# Designing a minibinder against UPF0215 protein DRO36_06620

The target is UPF0215 protein DRO36_06620 from Candidatus Bathyarchaeota.

Target sequence: MVKVLAVEDGSFKADFPLRRRGKNKAFLVCVLVEDFRVEEVFLSYVTVDGLDATKRLAEILKRIKKKLDVVLLASVAYAGFNLIDPIKIHEEFGFPVLVVNPKKPNEEAVKLALKKHFNDWEKRLKIIQKVGKSSPLKIGEDKTVYVYSFGLPPEEAEKLLRRLTVFGGRPEPLRVADLIARGLGFAC

Starting binder sequence: MAGFSEEDREILREIRELSDEDRDKLWEGIRREMAELPGFLSGRTEEEARRKNPLLYAIMLEAERRRR

Here is the predicted structure of the unmutated complex.
């Protein structure tokens, strides 16, 4: 039995209900999946471009009384540049953490965007730089994803991600979390 | 309401305070995007859905509710 927590963020565009009420928040959506069954969904607010996403994920993880086989992150960046620090999550809870990007990260473009838009860009960049470089992984039908792994050797991470990918070159728990996040985000 | 954190209660309050138009949009998004999740919603009793996913279940009830 594989127990996975998948993490996605919801809409924070101007037509999102919370933004129309003058709030600068988005949903953090965490989906607990056991053997491809959705067992529980957790929600928290995160601040668009804030610094609270790691804390909010940690608070959700404290509510989970089960040992997780992996925490799956679709990105390091949530609700803009609100960063989840996967190293800190792994160190606090002892669970493996995988960040699974659908495309190769452009670290120089991210650095330039941070410098342009944030006074605290060095603090944010430090989190991104600690994550290190991704490893390409062929998954599904000739799809390549870019993986950062914390607490799991690369061979084991690859095996786990292939087991979790049903179709579309994407781990099923992340697909489910994305659908819930889009459903809650006023998909139009 | 039992078992909800303070943030869970805030989320539910914000949903209850949506205009009818915004609530209808939320329900339409839920129905469209989450309809593809049969293992999540289908095959479960209402009691199991409430117990396993109390916050999401409460949100869906609030979004589905129509003005009378």
């Amino acid at each position: 039995m594989v127990k996975v927590l998948a993490v996605e963020d919801g809409s924070f565009k101007a037509d999102f209900p919370l933004r129309r009420r003058g709030k600068n928040k988005a949903f953090l959506v965490c989906v607990l999946v056991e053997d491809f069954r959705v067992e529980e969904v957790f929600l928290s607010y995160v601040t668009v471009d804030g610094l609270d996403a790691t804390k909010r994920l940690a608070e959700i993880l404290k509510r989970i009384k089960k040992k997780l086989d992996v925490v799956l992150l679709a990105s390091v960046a949530y609700a803009g540049f609100n960063l989840i620090d996967p190293i800190k999550i792994h160190e606090e809870f002892g669970f493996p953490v995988l960040v699974v990007n659908p495309k190769k990260p452009n670290e120089e473009a991210v650095k330039l965007a941070l410098k342009k838009h944030f006074n605290d860009w060095e603090k944010r960049l430090k989190i991104i730089q600690k994550v290190g470089k991704s490893s390409p992984l062929k998954i599904g039908e000739d799809k390549t994803v870019y993986v950062y792994s914390f607490g799991l050797p690369p061979e084991e991470a690859e095996k786990l991600l292939r087991r979790l990918t049903v179709f579309g070159g994407r781990p099923e728990p992340l697909r489910v979390a994305d659908l819930i996040a889009r459903g809650l985000g006023f998909a139009c | 309401m039992a078992g909800f954190s303070e943030e869970d209660r805030e989320i539910l309050r914000e949903i209850r305070e949506l205009s009818d138009e915004d609530r209808d949009k939320l329900w339409e998004g839920i129905r469209r995007e989450m309809a593809e999740l049969p293992g999540f919603l289908s095959g479960r009793t209402e009691e199991e859905a409430r117990r396993k996913n109390p916050l999401l279940y409460a949100i869906m009830l609030e979004a589905e509710r129509r003005r009378r």

All structures and changes in binding described here are predictions, not measurements.

## Binder helix 2 and the target's C-terminal end

Step 1. Swapping in Gly29Asn is predicted to leave binding about as good as in the starting design. Gly29 only grazes target Gly183, whereas asparagine hydrogen-bonds to the backbone of target Arg182, Gly183 and Gly185 and rests against Gly183 and Phe186. Losses along helix 1, including the salt bridge from binder Asp8 to target Arg63, may offset this gain. The substitution is not kept.

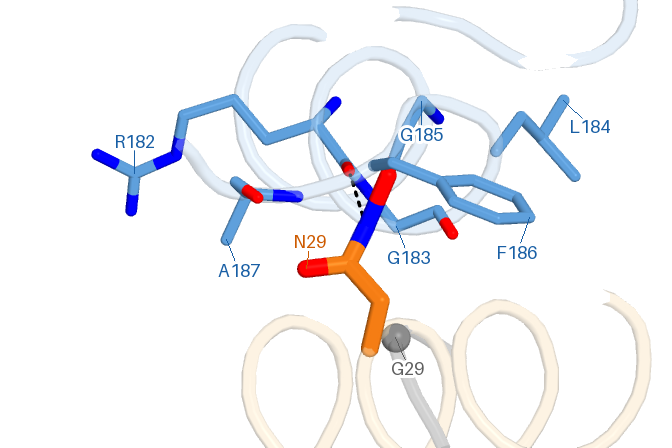
Gly29Asn, with the old residue in gray, the new one in orange and target Arg182 through Ala187 in blue. Dashes in these pictures mark polar contacts in a single prediction; some don't hold up in repeat predictions, and the text doesn't count them.

Step 2. Per the model, Glu33His probably enhances recognition of the target. Histidine gives up glutamate's salt bridge to target Arg182 and its contact with Ala187, but still lies against Arg182 and Gly183. Binder Leu18 now reaches target Phe186, while binder Lys25 and Glu28 engage target Ala187 through a backbone hydrogen bond and packing, respectively. A closer fit along this loop seems to outweigh the lost charge pair. His33 is carried forward.

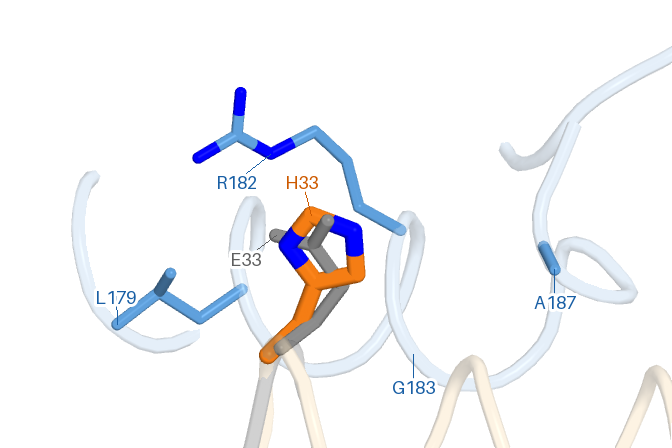
Glu33His beside target Leu179, Arg182, Gly183 and Ala187.

Step 3. When Ile30Leu is modeled, the complex is strongly destabilized relative to the best design so far. Leucine keeps the backbone hydrogen bond to target Gly183 and the contact with Leu184, and adds packing against Gly183. However, binder Met34 loses its own contact with that glycine, and binder Arg44 loses its salt bridge to target Glu39. Moving the side chain's branch point may change how helix 2 sits. Ile30 stays.

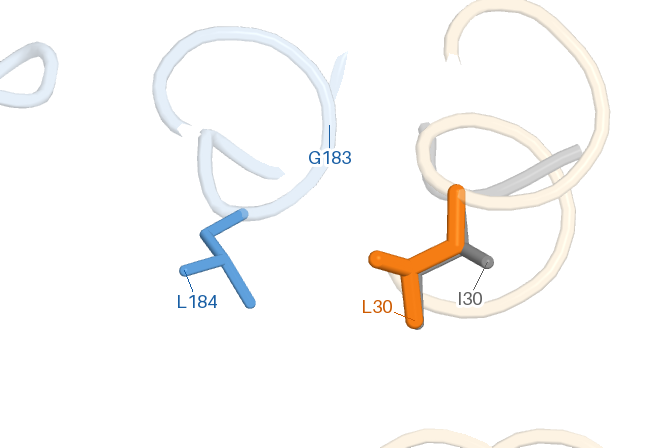
Ile30Leu with target Gly183 and Leu184.

Step 4. Once Gly29Asn is introduced, now alongside His33, the design becomes a weaker binder in the model. Where glycine makes only glancing contact, asparagine again bonds to the target backbone at Arg182 and Gly183. But binder Lys25 and Glu28 let go of target Ala187. Those contacts arrived with His33, which may explain why a previously neutral substitution now carries a cost. Gly29 stays.

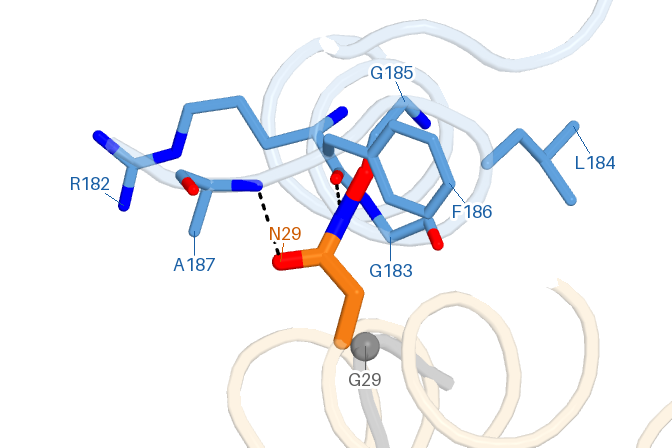
Gly29Asn along the target stretch from Arg182 to Ala187.

## Helices 1 and 2 near target Arg21, Phe27 and Ala187

Step 5. The binder is modified through Glu17Arg, and its predicted affinity falls sharply. Glu17 forms a salt bridge with target Arg21, while arginine finds no lasting partner. The hydrogen bond from binder Glu14 to target Tyr45 also goes. A positive charge is plausibly repelled by target Arg20 and Arg21, and the substitution is dropped.

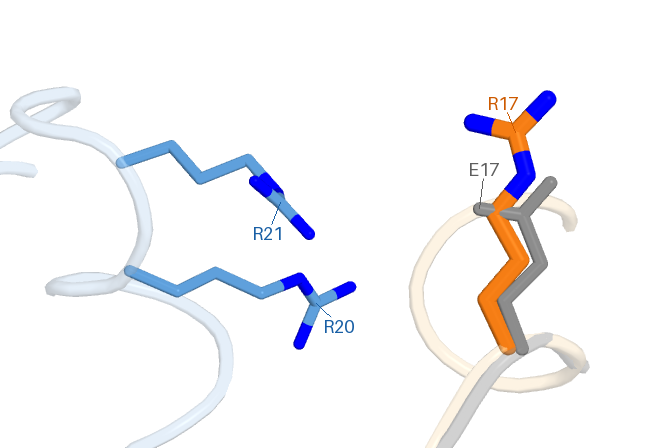
Glu17Arg near target Arg20 and Arg21.

Step 6. Introduced into this binder, Glu17Phe is a major setback for predicted binding. The variant cannot be placed reliably on the target, so its contacts offer no explanation. Phenylalanine cannot replace the salt bridge to target Arg21, which fits a preference for negative charge here. Glu17 is retained.

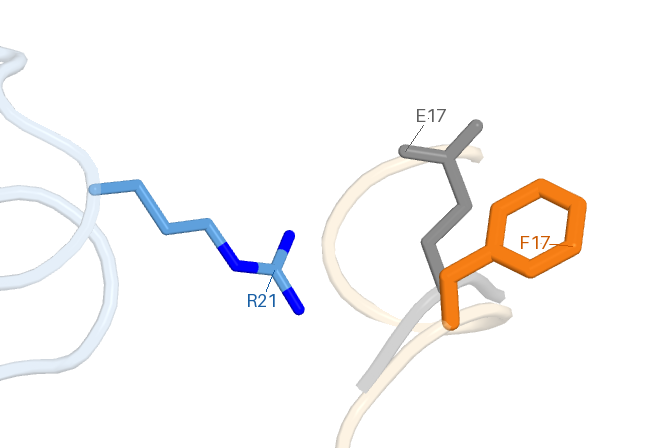
Glu17Phe with target Arg21.

Step 7. Swapping in Arg32Phe is expected to leave a weaker binder. In the best design so far, Arg32 only brushes target Ala187, and phenylalanine makes no consistent contact. The salt bridge from binder Arg44 to target Glu39 is lost. The local contacts explain little, though a hydrophobic ring with nothing to cover may be unfavorable. Arg32 stays.

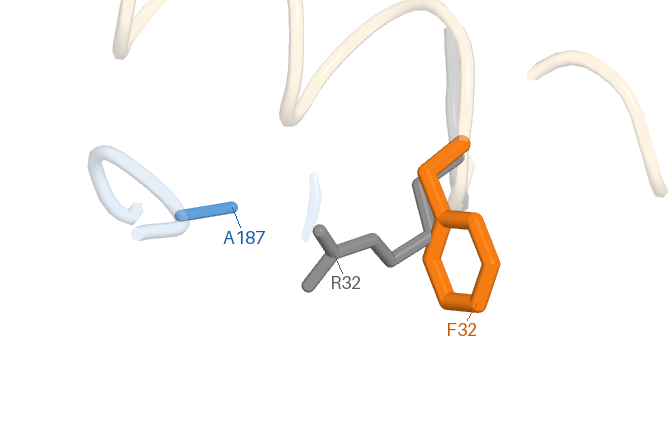
Arg32Phe with target Ala187.

Step 8. Per the model, Ile15Phe probably impairs recognition of the target severely. Ile15 lightly touches target Phe186, whereas the larger ring settles against target Phe27. Neighboring binder Glu14 trades its hydrogen bond to target Tyr45 for a salt bridge to Arg21. The added bulk may displace helix 1, though these contacts alone do not account for so large a loss. The substitution is discarded.

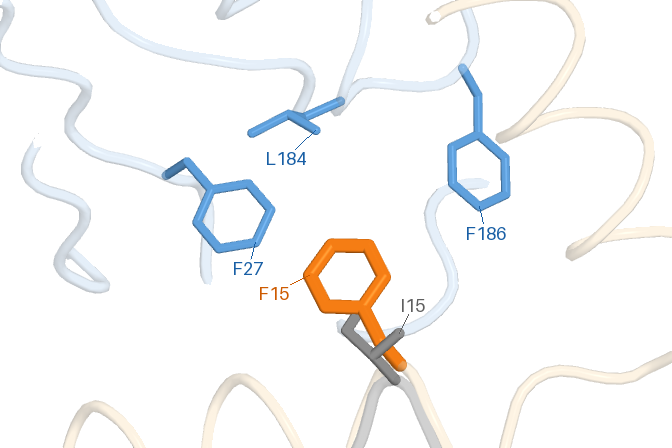
Ile15Phe among target Phe27, Leu184 and Phe186.

## The binder's loops and the adjoining helix 2

Step 9. When Asn53His is modeled, the complex is stabilized. Asn53 contacts target Glu40 and Val41 and hydrogen-bonds to the Val41 backbone. Histidine keeps only the packing against that valine, but binder Lys52 now forms a backbone-to-backbone hydrogen bond with it and leans on target Glu39. This pairing with the target strand may outweigh some lost helix 1 packing and the lysine's approach to positively charged target Arg37. His53 is carried forward.

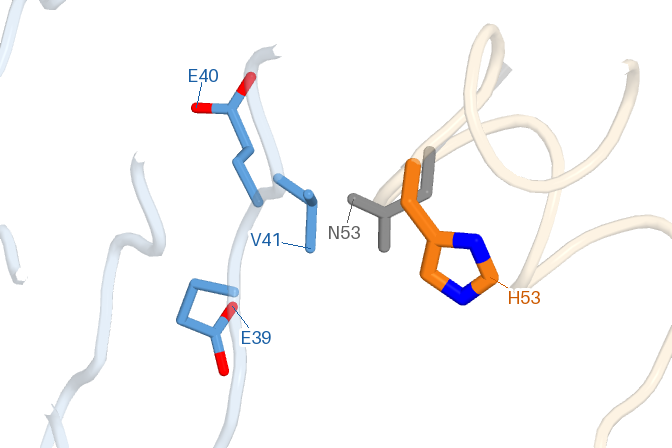
Asn53His beside target Glu39, Glu40 and Val41.

Step 10. Once Leu37Ile is introduced, the design is predicted to become a tighter binder. Both side chains cover the hydrophobic helix face formed by target Val176, Leu179 and Ile180. The gains lie elsewhere: binder Arg44 hydrogen-bonds to the backbone of target Val38, and binder Glu7 packs against target Tyr45. Isoleucine branches closer to the backbone and may steady its loop in a useful shape. Ile37 joins the best design so far.

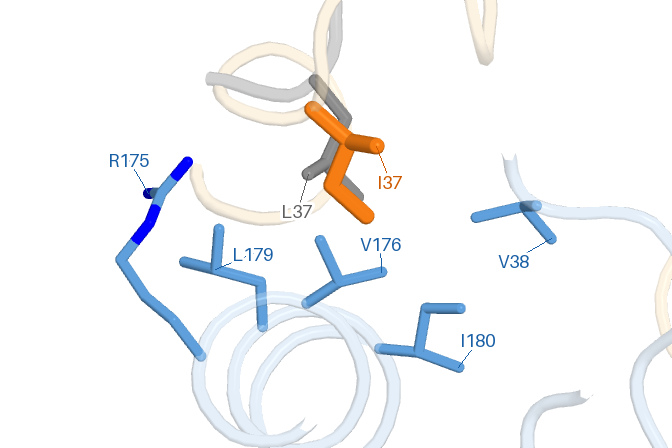
Leu37Ile with target Val38, Arg175, Val176, Leu179 and Ile180.

Step 11. Ile30Leu is applied to this updated binder, and computed affinity falls. Leucine lies against target Gly183 and Leu184, but this time the backbone hydrogen bond to Gly183 disappears. Binder Met34 loses contact with both target residues, and binder Leu26 with Leu184. As in step 3, leucine appears to take up surface at its neighbors' expense. Ile30 is retained.

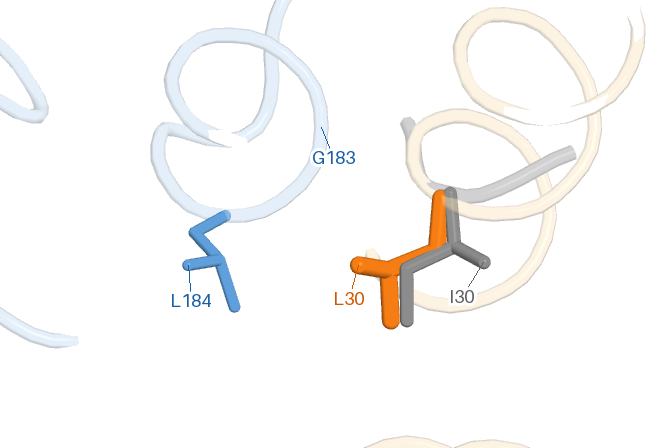
Ile30Leu next to target Gly183 and Leu184.

## Helix 1 and the loop that follows it

Step 12. Introduced into this binder, Asp8Glu is a roughly neutral change for predicted binding. Asp8 just skims target Leu43, while the longer glutamate reaches target Arg63 to form a salt bridge. Surface charge pairs compete with water and restrict flexible side chains, which may be why this one adds little. The substitution is not kept.

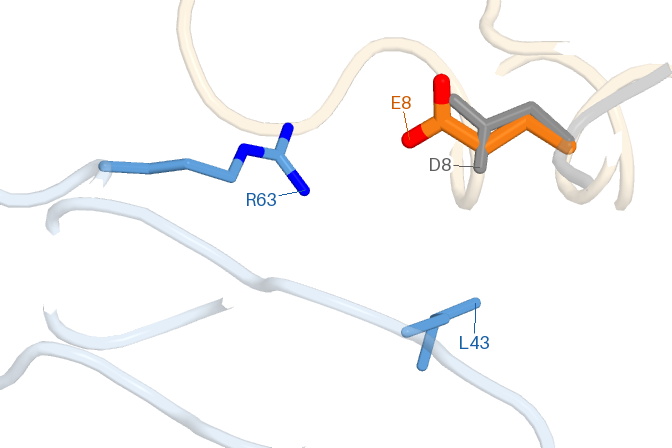
Asp8Glu with target Leu43 and Arg63.

Step 13. Swapping in Glu17Asp should leave an about equally good binder, according to the prediction. By now Glu17 makes only marginal contact with target Arg21, and aspartate does the same. The backbone bond from binder Lys52 to target Val41 is lost without evident cost. Together with steps 5 and 6, this suggests that charge matters more than reach at position 17. Glu17 stays.

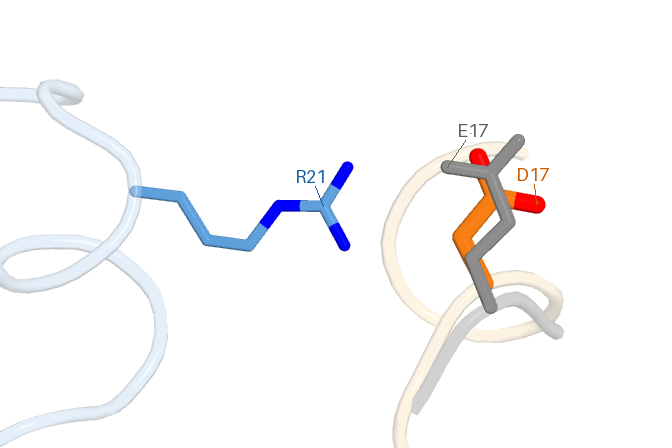
Glu17Asp near target Arg21.

Step 14. Per the model, Glu7Asp probably leaves recognition of the target intact. The shorter side chain loses glutamate's hydrogen bonds and packing with target Ser44 and Tyr45 but keeps the salt bridge to Arg56. A new salt bridge from binder Glu10 to target Lys23, and contact between binder Leu56 and target Leu43, may compensate. Glu7 is retained.

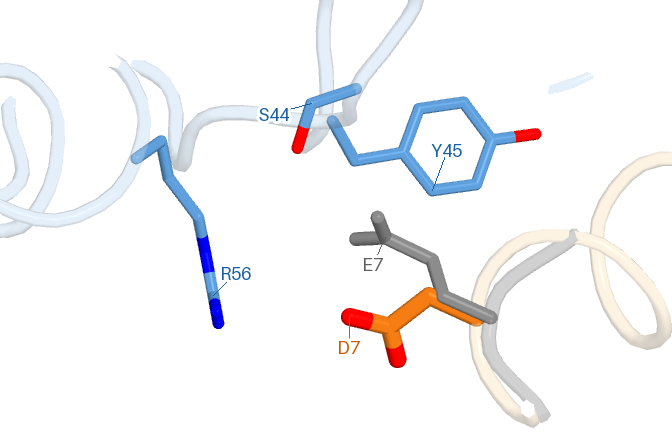
Glu7Asp with target Ser44, Tyr45 and Arg56.

Step 15. When Ile11His is modeled, the complex is greatly destabilized. Histidine meets the same aromatic target residues as isoleucine, Phe27 and Tyr45, but its polar ring probably suits them less well. Binder Glu14 and Lys25 lose their packing against target Lys23 and Phe186, respectively, and binder Ile30 loses its backbone bond to target Gly183. Ile11 stays.

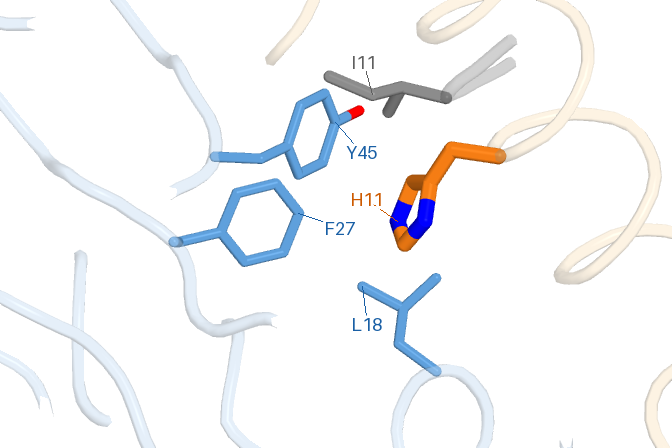
Ile11His among target Leu18, Phe27 and Tyr45.

Step 16. Once Ser19Ile is introduced, the design is predicted to become a much weaker binder. Ser19 has no persistent target contact, and the variant's position on the target is uncertain, so contacts do not explain the result. A serine just before a helix often caps it, and isoleucine could not do that for helix 2. The substitution is dropped.

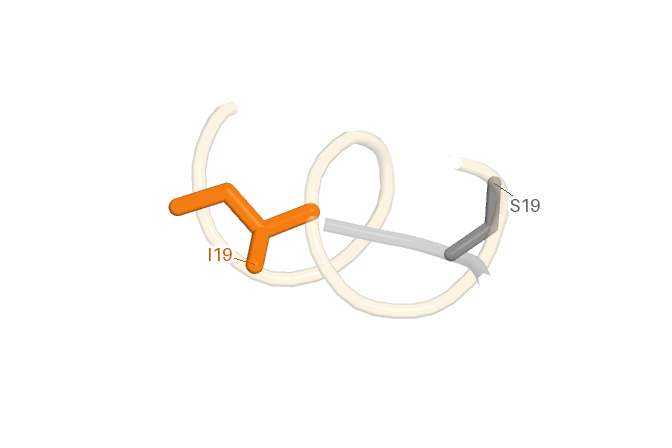
Ser19Ile laid onto the earlier design's pose, with no target residue close enough to draw.

## The whole interface

The best design overall is Glu33His/Leu37Ile/Asn53His, which is predicted to bind far better than the starting design.

Final binder sequence: MAGFSEEDREILREIRELSDEDRDKLWEGIRRHMAEIPGFLSGRTEEEARRKHPLLYAIMLEAERRRR

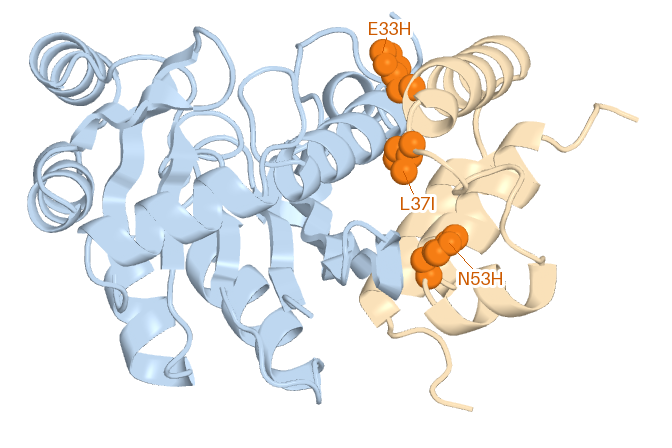
The final complex, with the target in pale blue, the binder in pale orange and the side chains of Glu33His/Leu37Ile/Asn53His as orange spheres.

The predictions favor a closely fitted hydrophobic center. Binder Ile11 meets target Phe27 and Tyr45, while binder Leu26, Met34 and Ile37 cover the target's nonpolar surface from Val176 to Phe186. Binder Phe40, Leu55 and Leu56 extend the packing to target Val38, Val41 and Leu43. Shape matters, with isoleucine preferred over leucine at binder positions 30 and 37. Histidine is favored at binder positions 33 and 53, where it packs against the target while other residues make backbone hydrogen bonds.

Around this center, the predictions favor acidic side chains facing the target's basic ones: binder Glu7 toward target Arg56, Glu14 toward Lys23, Glu17 toward Arg21 and Asp22 toward Arg20. Either acid serves at binder positions 7, 8 and 17.

In the binder, the predictions argue against arginine or phenylalanine at 17, histidine at 11, phenylalanine at 15 or 32, isoleucine at 19, and asparagine at 29 alongside His33. An added contact is best judged by whether the surrounding ones survive it.